Engineer: The target is a JAB1/MPN/MOV34 metalloenzyme domain-containing protein from Pseudomonadota.

Target sequence: MITVHAEQLSVIKRSISLSKGEEVCGLFLGSGLLPNSVMVTKVVPTSNVAKRERHKRFEIDPVIRLQLERDTRNLPIGIVGHYHTHPGGEAVPSEIDLASAHEPNLFWLIIGTSGDTMKDIKAWSIDPIKGKFINLELSII

Starting binder sequence: MKYTREELREEIQKVVKEEMGENASPSEELKENLEMLIDEAVYSPNGRISFALMKHLAKQLVRLQLD

Here is the predicted structure of the unmutated complex.
Amino acid sequence: MITVHAEQLSVIKRSISLSKGEEVCGLFLGSGLLPNSVMVTKVVPTSNVAKRERHKRFEIDPVIRLQLERDTRNLPIGIVGHYHTHPGGEAVPSEIDLASAHEPNLFWLIIGTSGDTMKDIKAWSIDPIKGKFINLELSII
Amino acid sequence: MKYTREELREEIQKVVKEEMGENASPSEELKENLEMLIDEAVYSPNGRISFALMKHLAKQLVRLQLD
């Protein structure tokens, strides 16, 4: 089960309103490990640094990814997941998403949007044996 | 991870050459980011940055310089 706070989703919603139809992405800090429960304690929006087709591709800024790793290495929290949006699409992994799964221990929050509205929000993980996404229970508190 | 810092640096240098070419010169910012990557890979006691992830991040860092 993945637990997020409504305030954290509000931060993401603000990023969506500024996106101009591109995929929005970012990182989650928190505690816990898959397949066990994960608690998100902070959302860190990041630039989508994909070089092309940012309306259907995302790439998290690797400098931010590293800085967060460094800043949390001595803390009881760390990077637990990331999110991205599918403008005009569903909260399900695409073929592009599967091909981009380089961190199997992190959960994925995928957000389907219509304009600035979050229509659908789902959490996913990678099955390390089958290499496929598994839908996770999401709790918004 | 069971690699020394020098072994990791050698692997990252290979990634840099593959992505930028033999004659390209990394910026000072890229060099700093690659050293940070090595530090986090060495420090990562529970494999939070695996060897494969380290190489992937190195490729991403180089690509940011190349535009």

All structures and outcomes here are computed predictions, not measurements.

What does Glu40Pro/Tyr43Leu/Arg48Met/Leu66Glu do to the starting binder?

Analyst: Predicted affinity is much lower, so the starting design remains our reference. Binder Glu40 and Arg48 lose their salt bridges to target Arg73 and Glu69, respectively, and Leu43 lacks the tyrosine's contacts with target Arg73 and Asn74. Proline may also strain helix 2. Binder position 66 makes no steady contact either way.

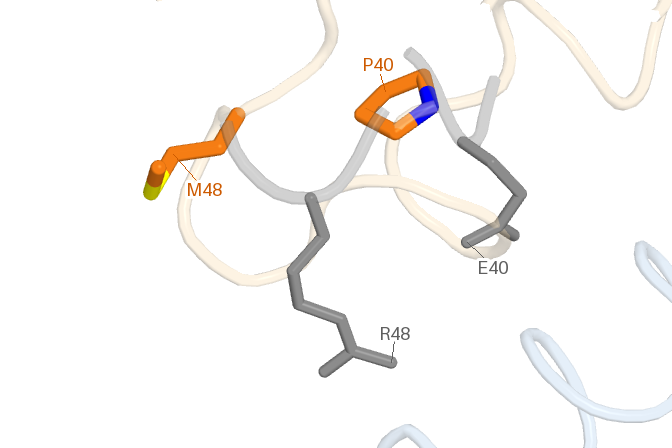
Arg48Met and Glu40Pro, with the old binder laid onto the new pose, old side chains gray and new ones orange; target residues, blue in close-ups, are too distant to appear. Only one of the repeated predictions is pictured each time, with dashes for its possible hydrogen bonds; a bond that most other predictions lack is treated as absent in the text.

Engineer: What about Glu40Asp/Asp67Glu?

Analyst: This mutant is predicted to bind far worse. Binder Asp40 forms salt bridges with target Arg70 and Arg73 but gives up glutamate's packing against them and Glu69. At the binder's tail, Glu67 rests against target Lys51. Charge pairing alone may be insufficient at position 40, though the two mutations aren't separated.

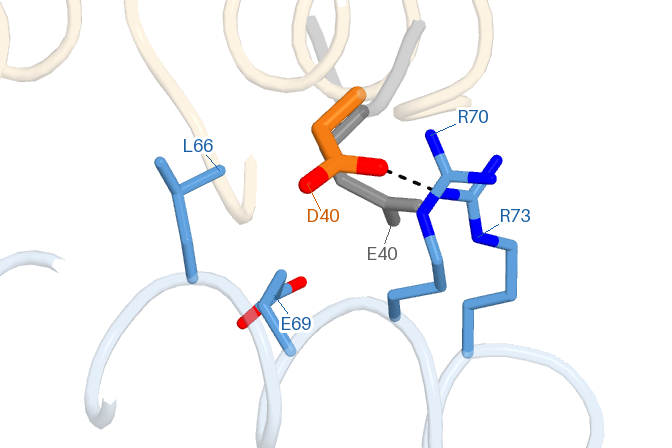
Glu40Asp beside target Leu66, Glu69, Arg70 and Arg73.

Engineer: And Leu57Trp/Arg63Gln, in helix 3?

Analyst: It is predicted to diminish binding sharply. Binder Trp57 lies against target Arg65 and Leu66, which leucine only grazes, and Gln63 keeps the backbone hydrogen bond to target Lys51. However, binder Glu40 loses its packing with target Arg73, and binder Arg48 its hydrogen bond to target Thr72. The bulky indole may unsettle neighboring contacts.

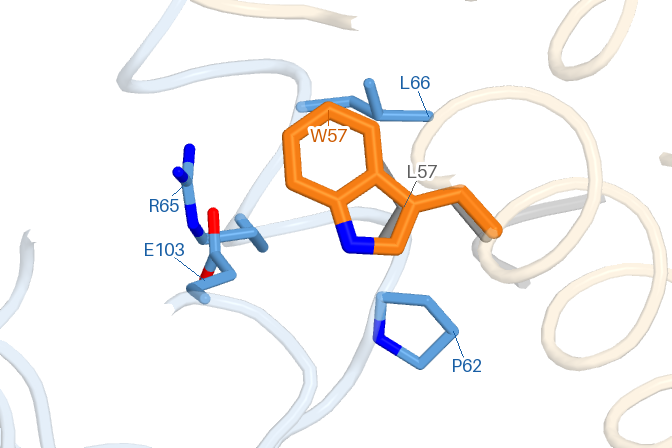
Leu57Trp with target Pro62, Arg65, Leu66 and Glu103.

Engineer: How does Glu40Val/Leu57Phe fare?

Analyst: Predicted affinity is higher, and this becomes the reference. Binder Phe57 meets target Arg65 and Leu66, plausibly filling space that leucine leaves open, with less bulk than tryptophan. Val40 sits against target Glu69 and Arg70, whose side chains have nonpolar stems, while binder Asp39 takes over the salt bridge to target Arg73. Binder Arg48 trades its hydrogen bond with target Thr72 for one to the Ile79 backbone, though it nears the like-charged Arg65. Neither mutation can be credited alone.

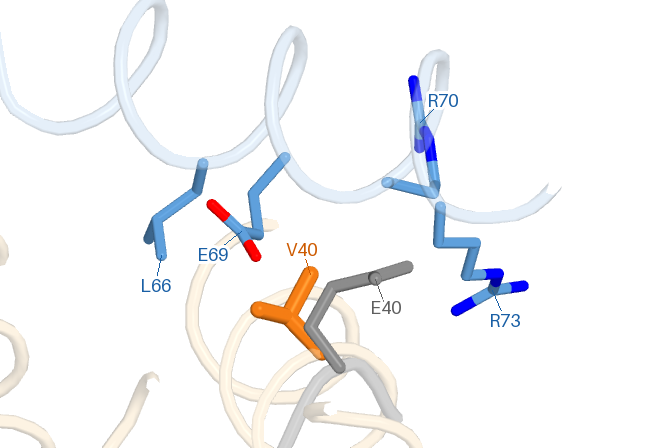
Glu40Val with target Leu66, Glu69, Arg70 and Arg73.

Engineer: What happens with Leu37Ile/Val40Arg/His56Gln/Phe57Gly?

Analyst: The mutant is predicted to bind much worse, and in a different pose. Gly57 has no side chain to cover target Arg65 and Leu66, Ile37 leaves target Leu66, and Gln56 loses target His102. Binder Arg40 now pairs with target Glu59 and hydrogen-bonds to Ser100 and the Phe58 backbone, which apparently doesn't compensate.

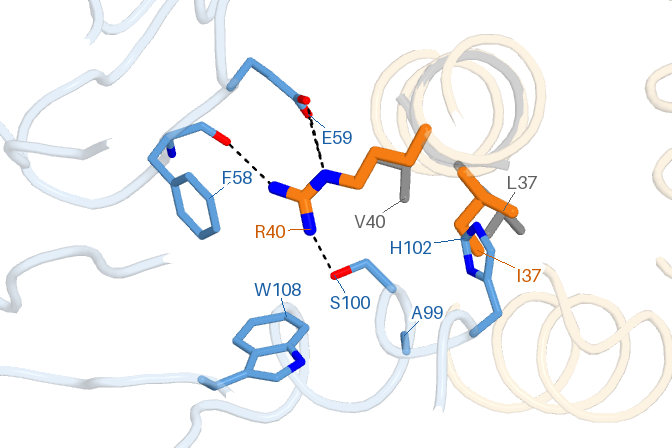
Val40Arg and Leu37Ile, with the old binder laid onto the new pose, near target Phe58, Glu59, Ala99, Ser100 and His102.

Engineer: What does Gln60Arg/Arg63Glu do?

Analyst: Predicted affinity is about the same, so the reference stays. In helix 3, Arg60 replaces a hydrogen bond to target Glu59 with a salt bridge, while Glu63 loses the backbone hydrogen bond to target Lys51. Gain and loss may cancel.

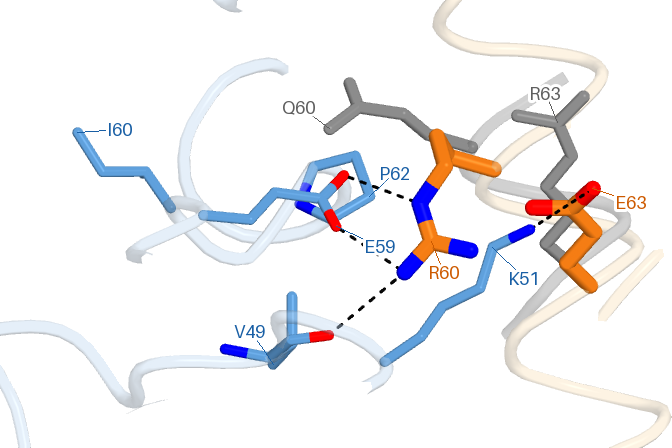
Gln60Arg and Arg63Glu near target Lys51, Glu59 and Pro62.

Engineer: And Gln13Glu/Met36Leu?

Analyst: Predicted binding hardly changes, and neither is kept. Binder Leu36 covers target Leu66, Gln67 and Arg70 as methionine does, so a similarly sized nonpolar side chain seems to serve. Position 13, in helix 1, has no lasting target contact.

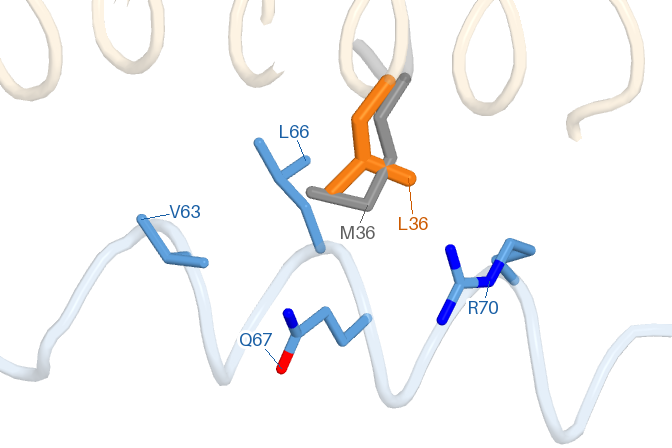
Met36Leu with target Val63, Leu66, Gln67 and Arg70.

Engineer: How about Met36Tyr/Leu37Ile/Tyr43Arg/Leu61Ser?

Analyst: Predicted affinity is far lower. Binder Ser61 only brushes target Pro62, where leucine supplies nonpolar packing. Arg43 puts a positive charge beside target Arg73, and binder Asp39 loses its salt bridge there. Either change could outweigh Tyr36's new hydrogen bonds to target Arg70 and the Gln67 backbone. Ile37 still touches target Leu66.

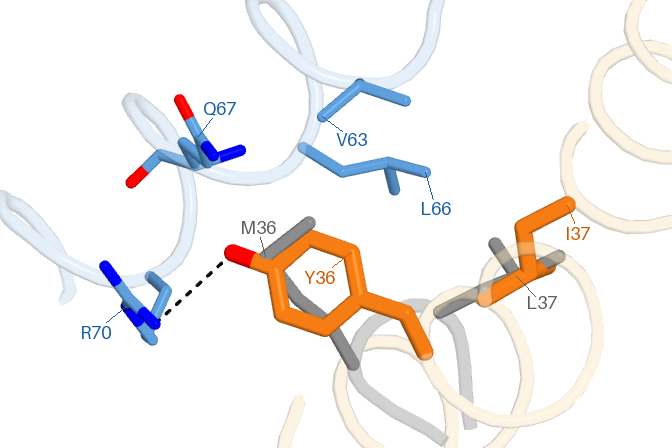
Met36Tyr and Leu37Ile beside target Val63, Leu66, Gln67 and Arg70.

Engineer: What comes of Tyr43His/Pro45Lys/Met54Phe/Asp67Asn?

Analyst: The set is predicted to boost binding and becomes the reference. Binder His43 lies against target Arg73 as tyrosine does, Lys45 and Phe54 make no steady target contact, and Asn67 still only grazes target Lys51. Binder Val40 gains target Leu66, while Met36 loses target Arg70. These small shifts don't clearly explain the improvement.

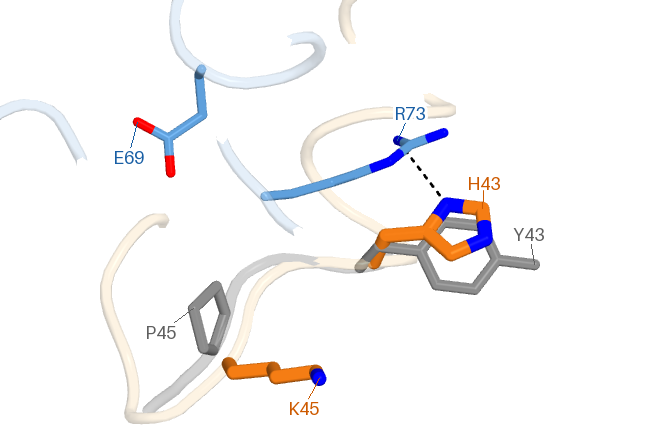
Tyr43His and Pro45Lys with target Glu69 and Arg73.

Engineer: What about Val15Ile/Met36Leu/Leu53Ile/His56Arg?

Analyst: It is predicted to bind about as well as the reference, which stays. Binder Leu36 reaches target Arg70, and Arg56 adds a hydrogen bond to target His102. Meanwhile Ile53 loses that histidine, and binder Arg63 its backbone bond to target Lys51, perhaps an even trade. Binder position 15 stays off the interface.

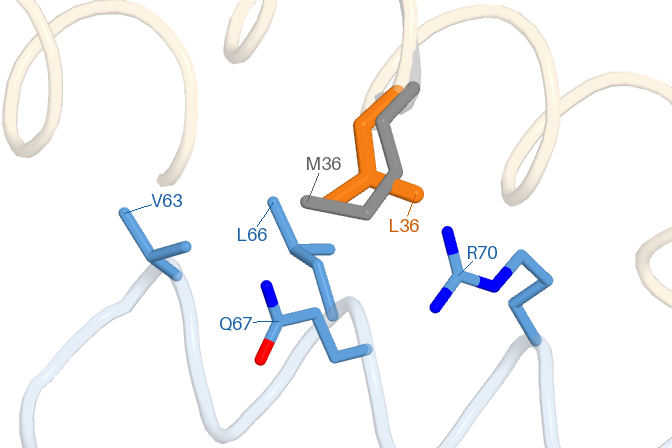
Met36Leu near target Val63, Leu66, Gln67 and Arg70.

Engineer: And Leu37Tyr/Phe57Leu/Leu61Ile/Leu64Asp?

Analyst: Together they are predicted to diminish binding greatly. Returning binder position 57 to leucine removes its packing with target Arg65 and Leu66. Asp64 loses target Val49 and brings a negative charge near target Asp61. Tyr37 and Ile61 keep their predecessors' partners, so positions 57 and 64 are the likelier causes.

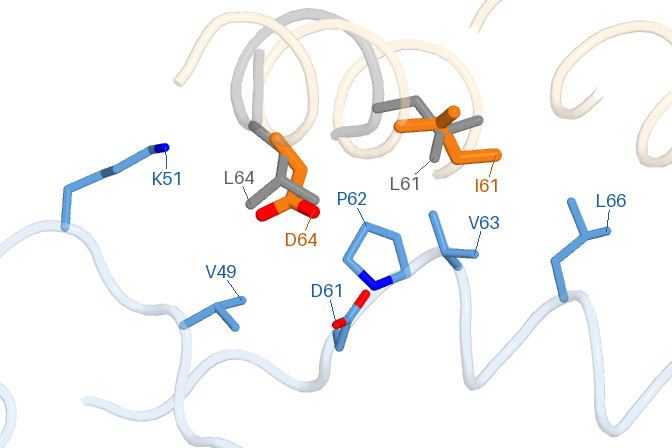
Leu64Asp and Leu61Ile with target Val49, Asp61, Pro62 and Leu66.

Engineer: How does Leu37Ile/Asp39Tyr/Val40Leu/His43Trp compare?

Analyst: Its predicted affinity is much lower. Binder Tyr39 touches and hydrogen-bonds to target Arg73, but being neutral, it cannot keep aspartate's salt bridge. The other three retain their partners. The lost charge pair or the added bulk along helix 2 may be responsible.

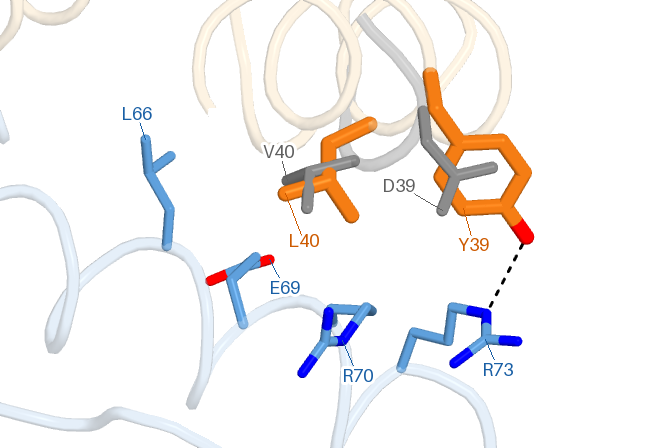
Val40Leu and Asp39Tyr beside target Leu66, Glu69, Arg70 and Arg73.

Engineer: What does Met36Gln/Leu64Phe give?

Analyst: Far lower predicted affinity. Binder Phe64 touches target Asp61 and Val63 as well as Val49 and Pro62, so wider contact need not mean a better fit. Gln36 keeps methionine's partners but places a polar amide by the nonpolar target Leu66, which binder Val40 no longer reaches. Crowding at 64 and polarity at 36 are both plausible causes.

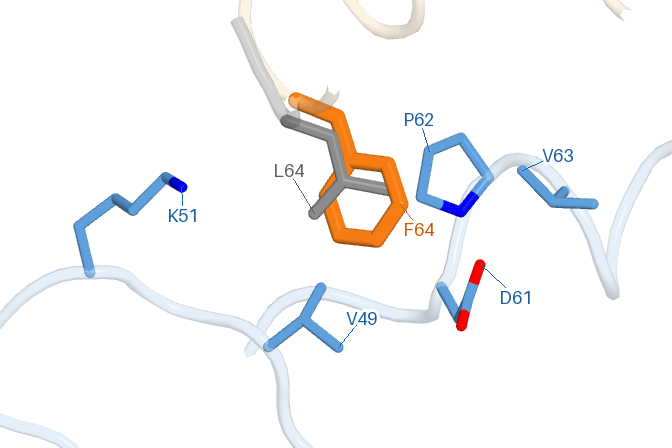
Leu64Phe among target Val49, Lys51, Asp61, Pro62 and Val63.

Engineer: And His43Tyr/Gly47Leu/Phe57Glu/Leu61Ser?

Analyst: It is predicted to bind far worse, with a pose too uncertain to assign contacts. In the reference, binder Phe57 and Leu61 together cover target Pro62, Arg65 and Leu66. A charged residue and a small polar one probably remove much of that nonpolar packing, though the other mutations may contribute.

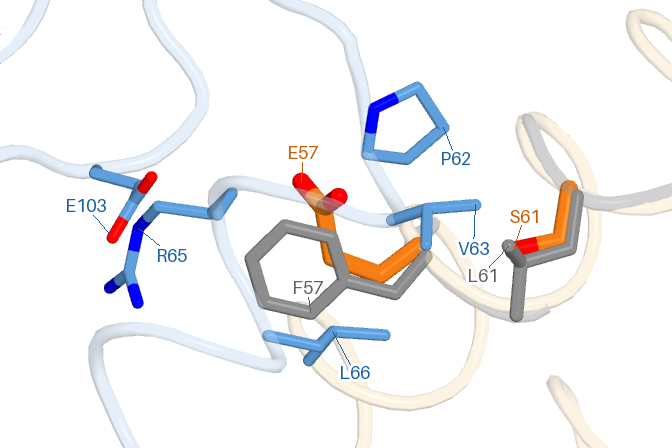
Phe57Glu and Leu61Ser, with the mutant laid onto the reference pose, near target Pro62, Val63, Arg65, Leu66 and Glu103.

Engineer: What happens with Met36Leu/Gln65Ala?

Analyst: Predicted affinity is essentially unchanged, and the reference holds. Binder Leu36 again adds target Arg70, while binder Arg63 loses its backbone bond to target Lys51. Binder position 65 has no steady contact as either residue.

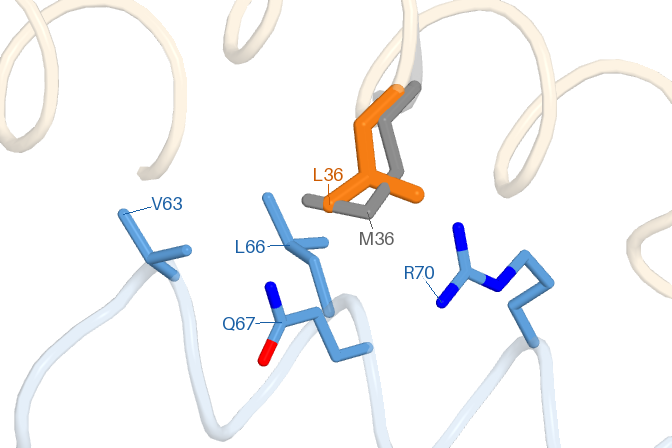
Met36Leu beside target Val63, Leu66, Gln67 and Arg70.

Engineer: How about Met36Leu/Leu53Ile?

Analyst: The pair leaves predicted binding about level and isn't kept. Binder Ile53 touches target His102 and Glu103 as leucine does, Leu36 adds target Arg70, and Phe57 picks up target Glu103. Both swaps preserve nonpolar character and approximate size, which may be why they are tolerated.

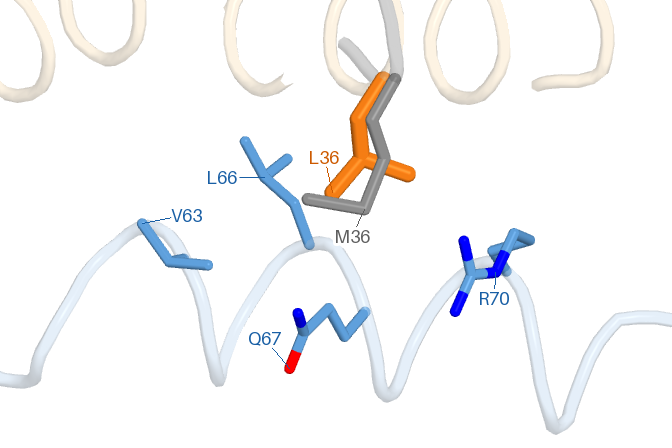
Met36Leu alongside target Val63, Leu66, Gln67 and Arg70.

Engineer: And His56Arg/Leu66Ile?

Analyst: Predicted affinity is similar, so the reference stays. Binder Arg56 still lies against target His102 and adds a hydrogen bond, but binder Leu53 loses that histidine and Arg63 its bond to target Lys51. Binder Ile66 gives up only a glancing contact with that lysine.

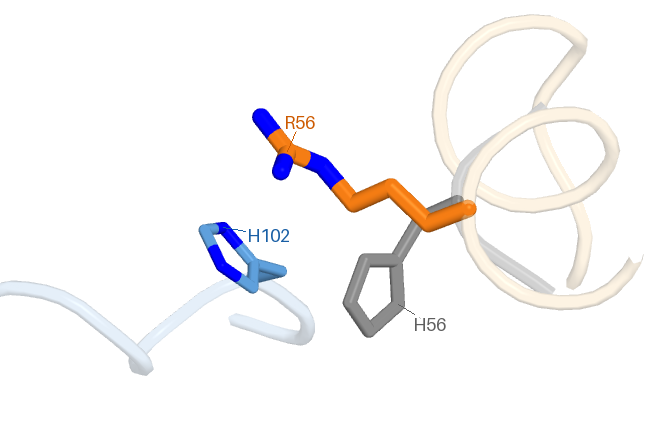
His56Arg with target His102.

Engineer: What does Leu53Ile/His56Arg do?

Analyst: It is predicted to bind about equally well and isn't carried forward. Binder Ile53 keeps target Glu103 but loses His102, to which binder Arg56 hydrogen-bonds. As in the other Arg56 mutants, that bond comes with no net predicted gain.

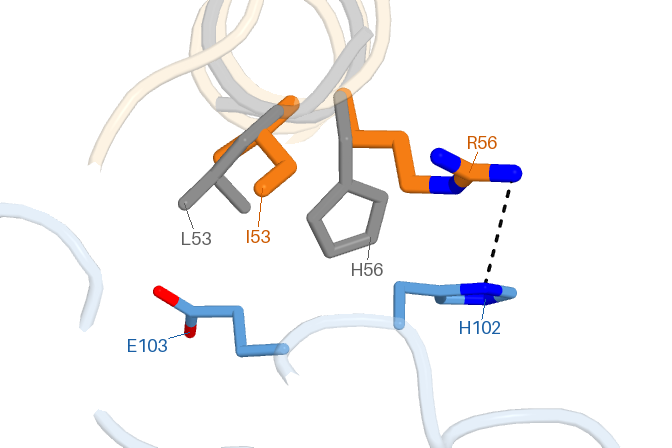
Leu53Ile and His56Arg beside target His102 and Glu103.

Engineer: Which design is best overall?

Analyst: The one carrying Glu40Val/Tyr43His/Pro45Lys/Met54Phe/Leu57Phe/Asp67Asn. It is predicted to bind better than the starting design, with a confidently modelled interface.

Final binder sequence: MKYTREELREEIQKVVKEEMGENASPSEELKENLEMLIDVAVHSKNGRISFALFKHFAKQLVRLQLN

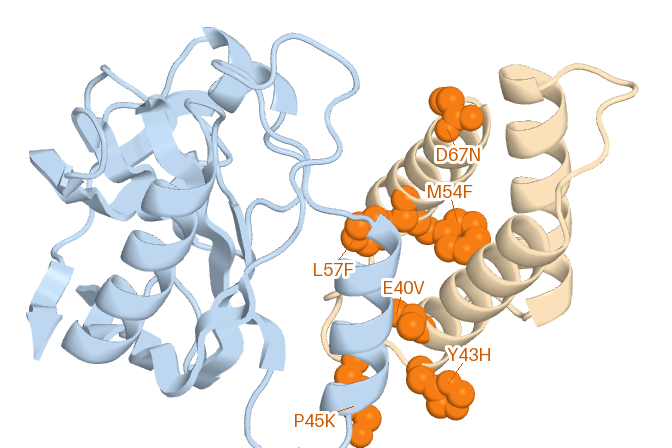
The final complex, with the target pale blue, the binder pale orange and side chains that differ from the start as orange spheres.

Engineer: What does this target want from a binder?

Analyst: The predictions favor nonpolar packing from binder helices 2 and 3 around target Pro62 and Leu66. Because the mutations come in groups, each position's preference is an inference. On the binder, that packing comes from phenylalanine at 57, compact valine at 40, leucines at 37, 61 and 64, and methionine or leucine at 36.

Around that center, they favor complementary charges: binder Asp39 with target Arg73, flanked by binder His43, and binder Arg48 with target Glu69. The edge is more tolerant, accepting leucine or isoleucine at 53 and histidine or arginine at 56 near target His102, and glutamine or arginine at 60 facing target Glu59.

They disfavor mutants with small or polar residues at binder positions 57 and 61, proline, aspartate or arginine at 40, or like charges beside target Asp61 and Arg73. Extra bulk also calls for caution: binder Trp57, Leu40 and Phe64 each keep or add contacts, yet each belongs to a mutant with much lower predicted affinity.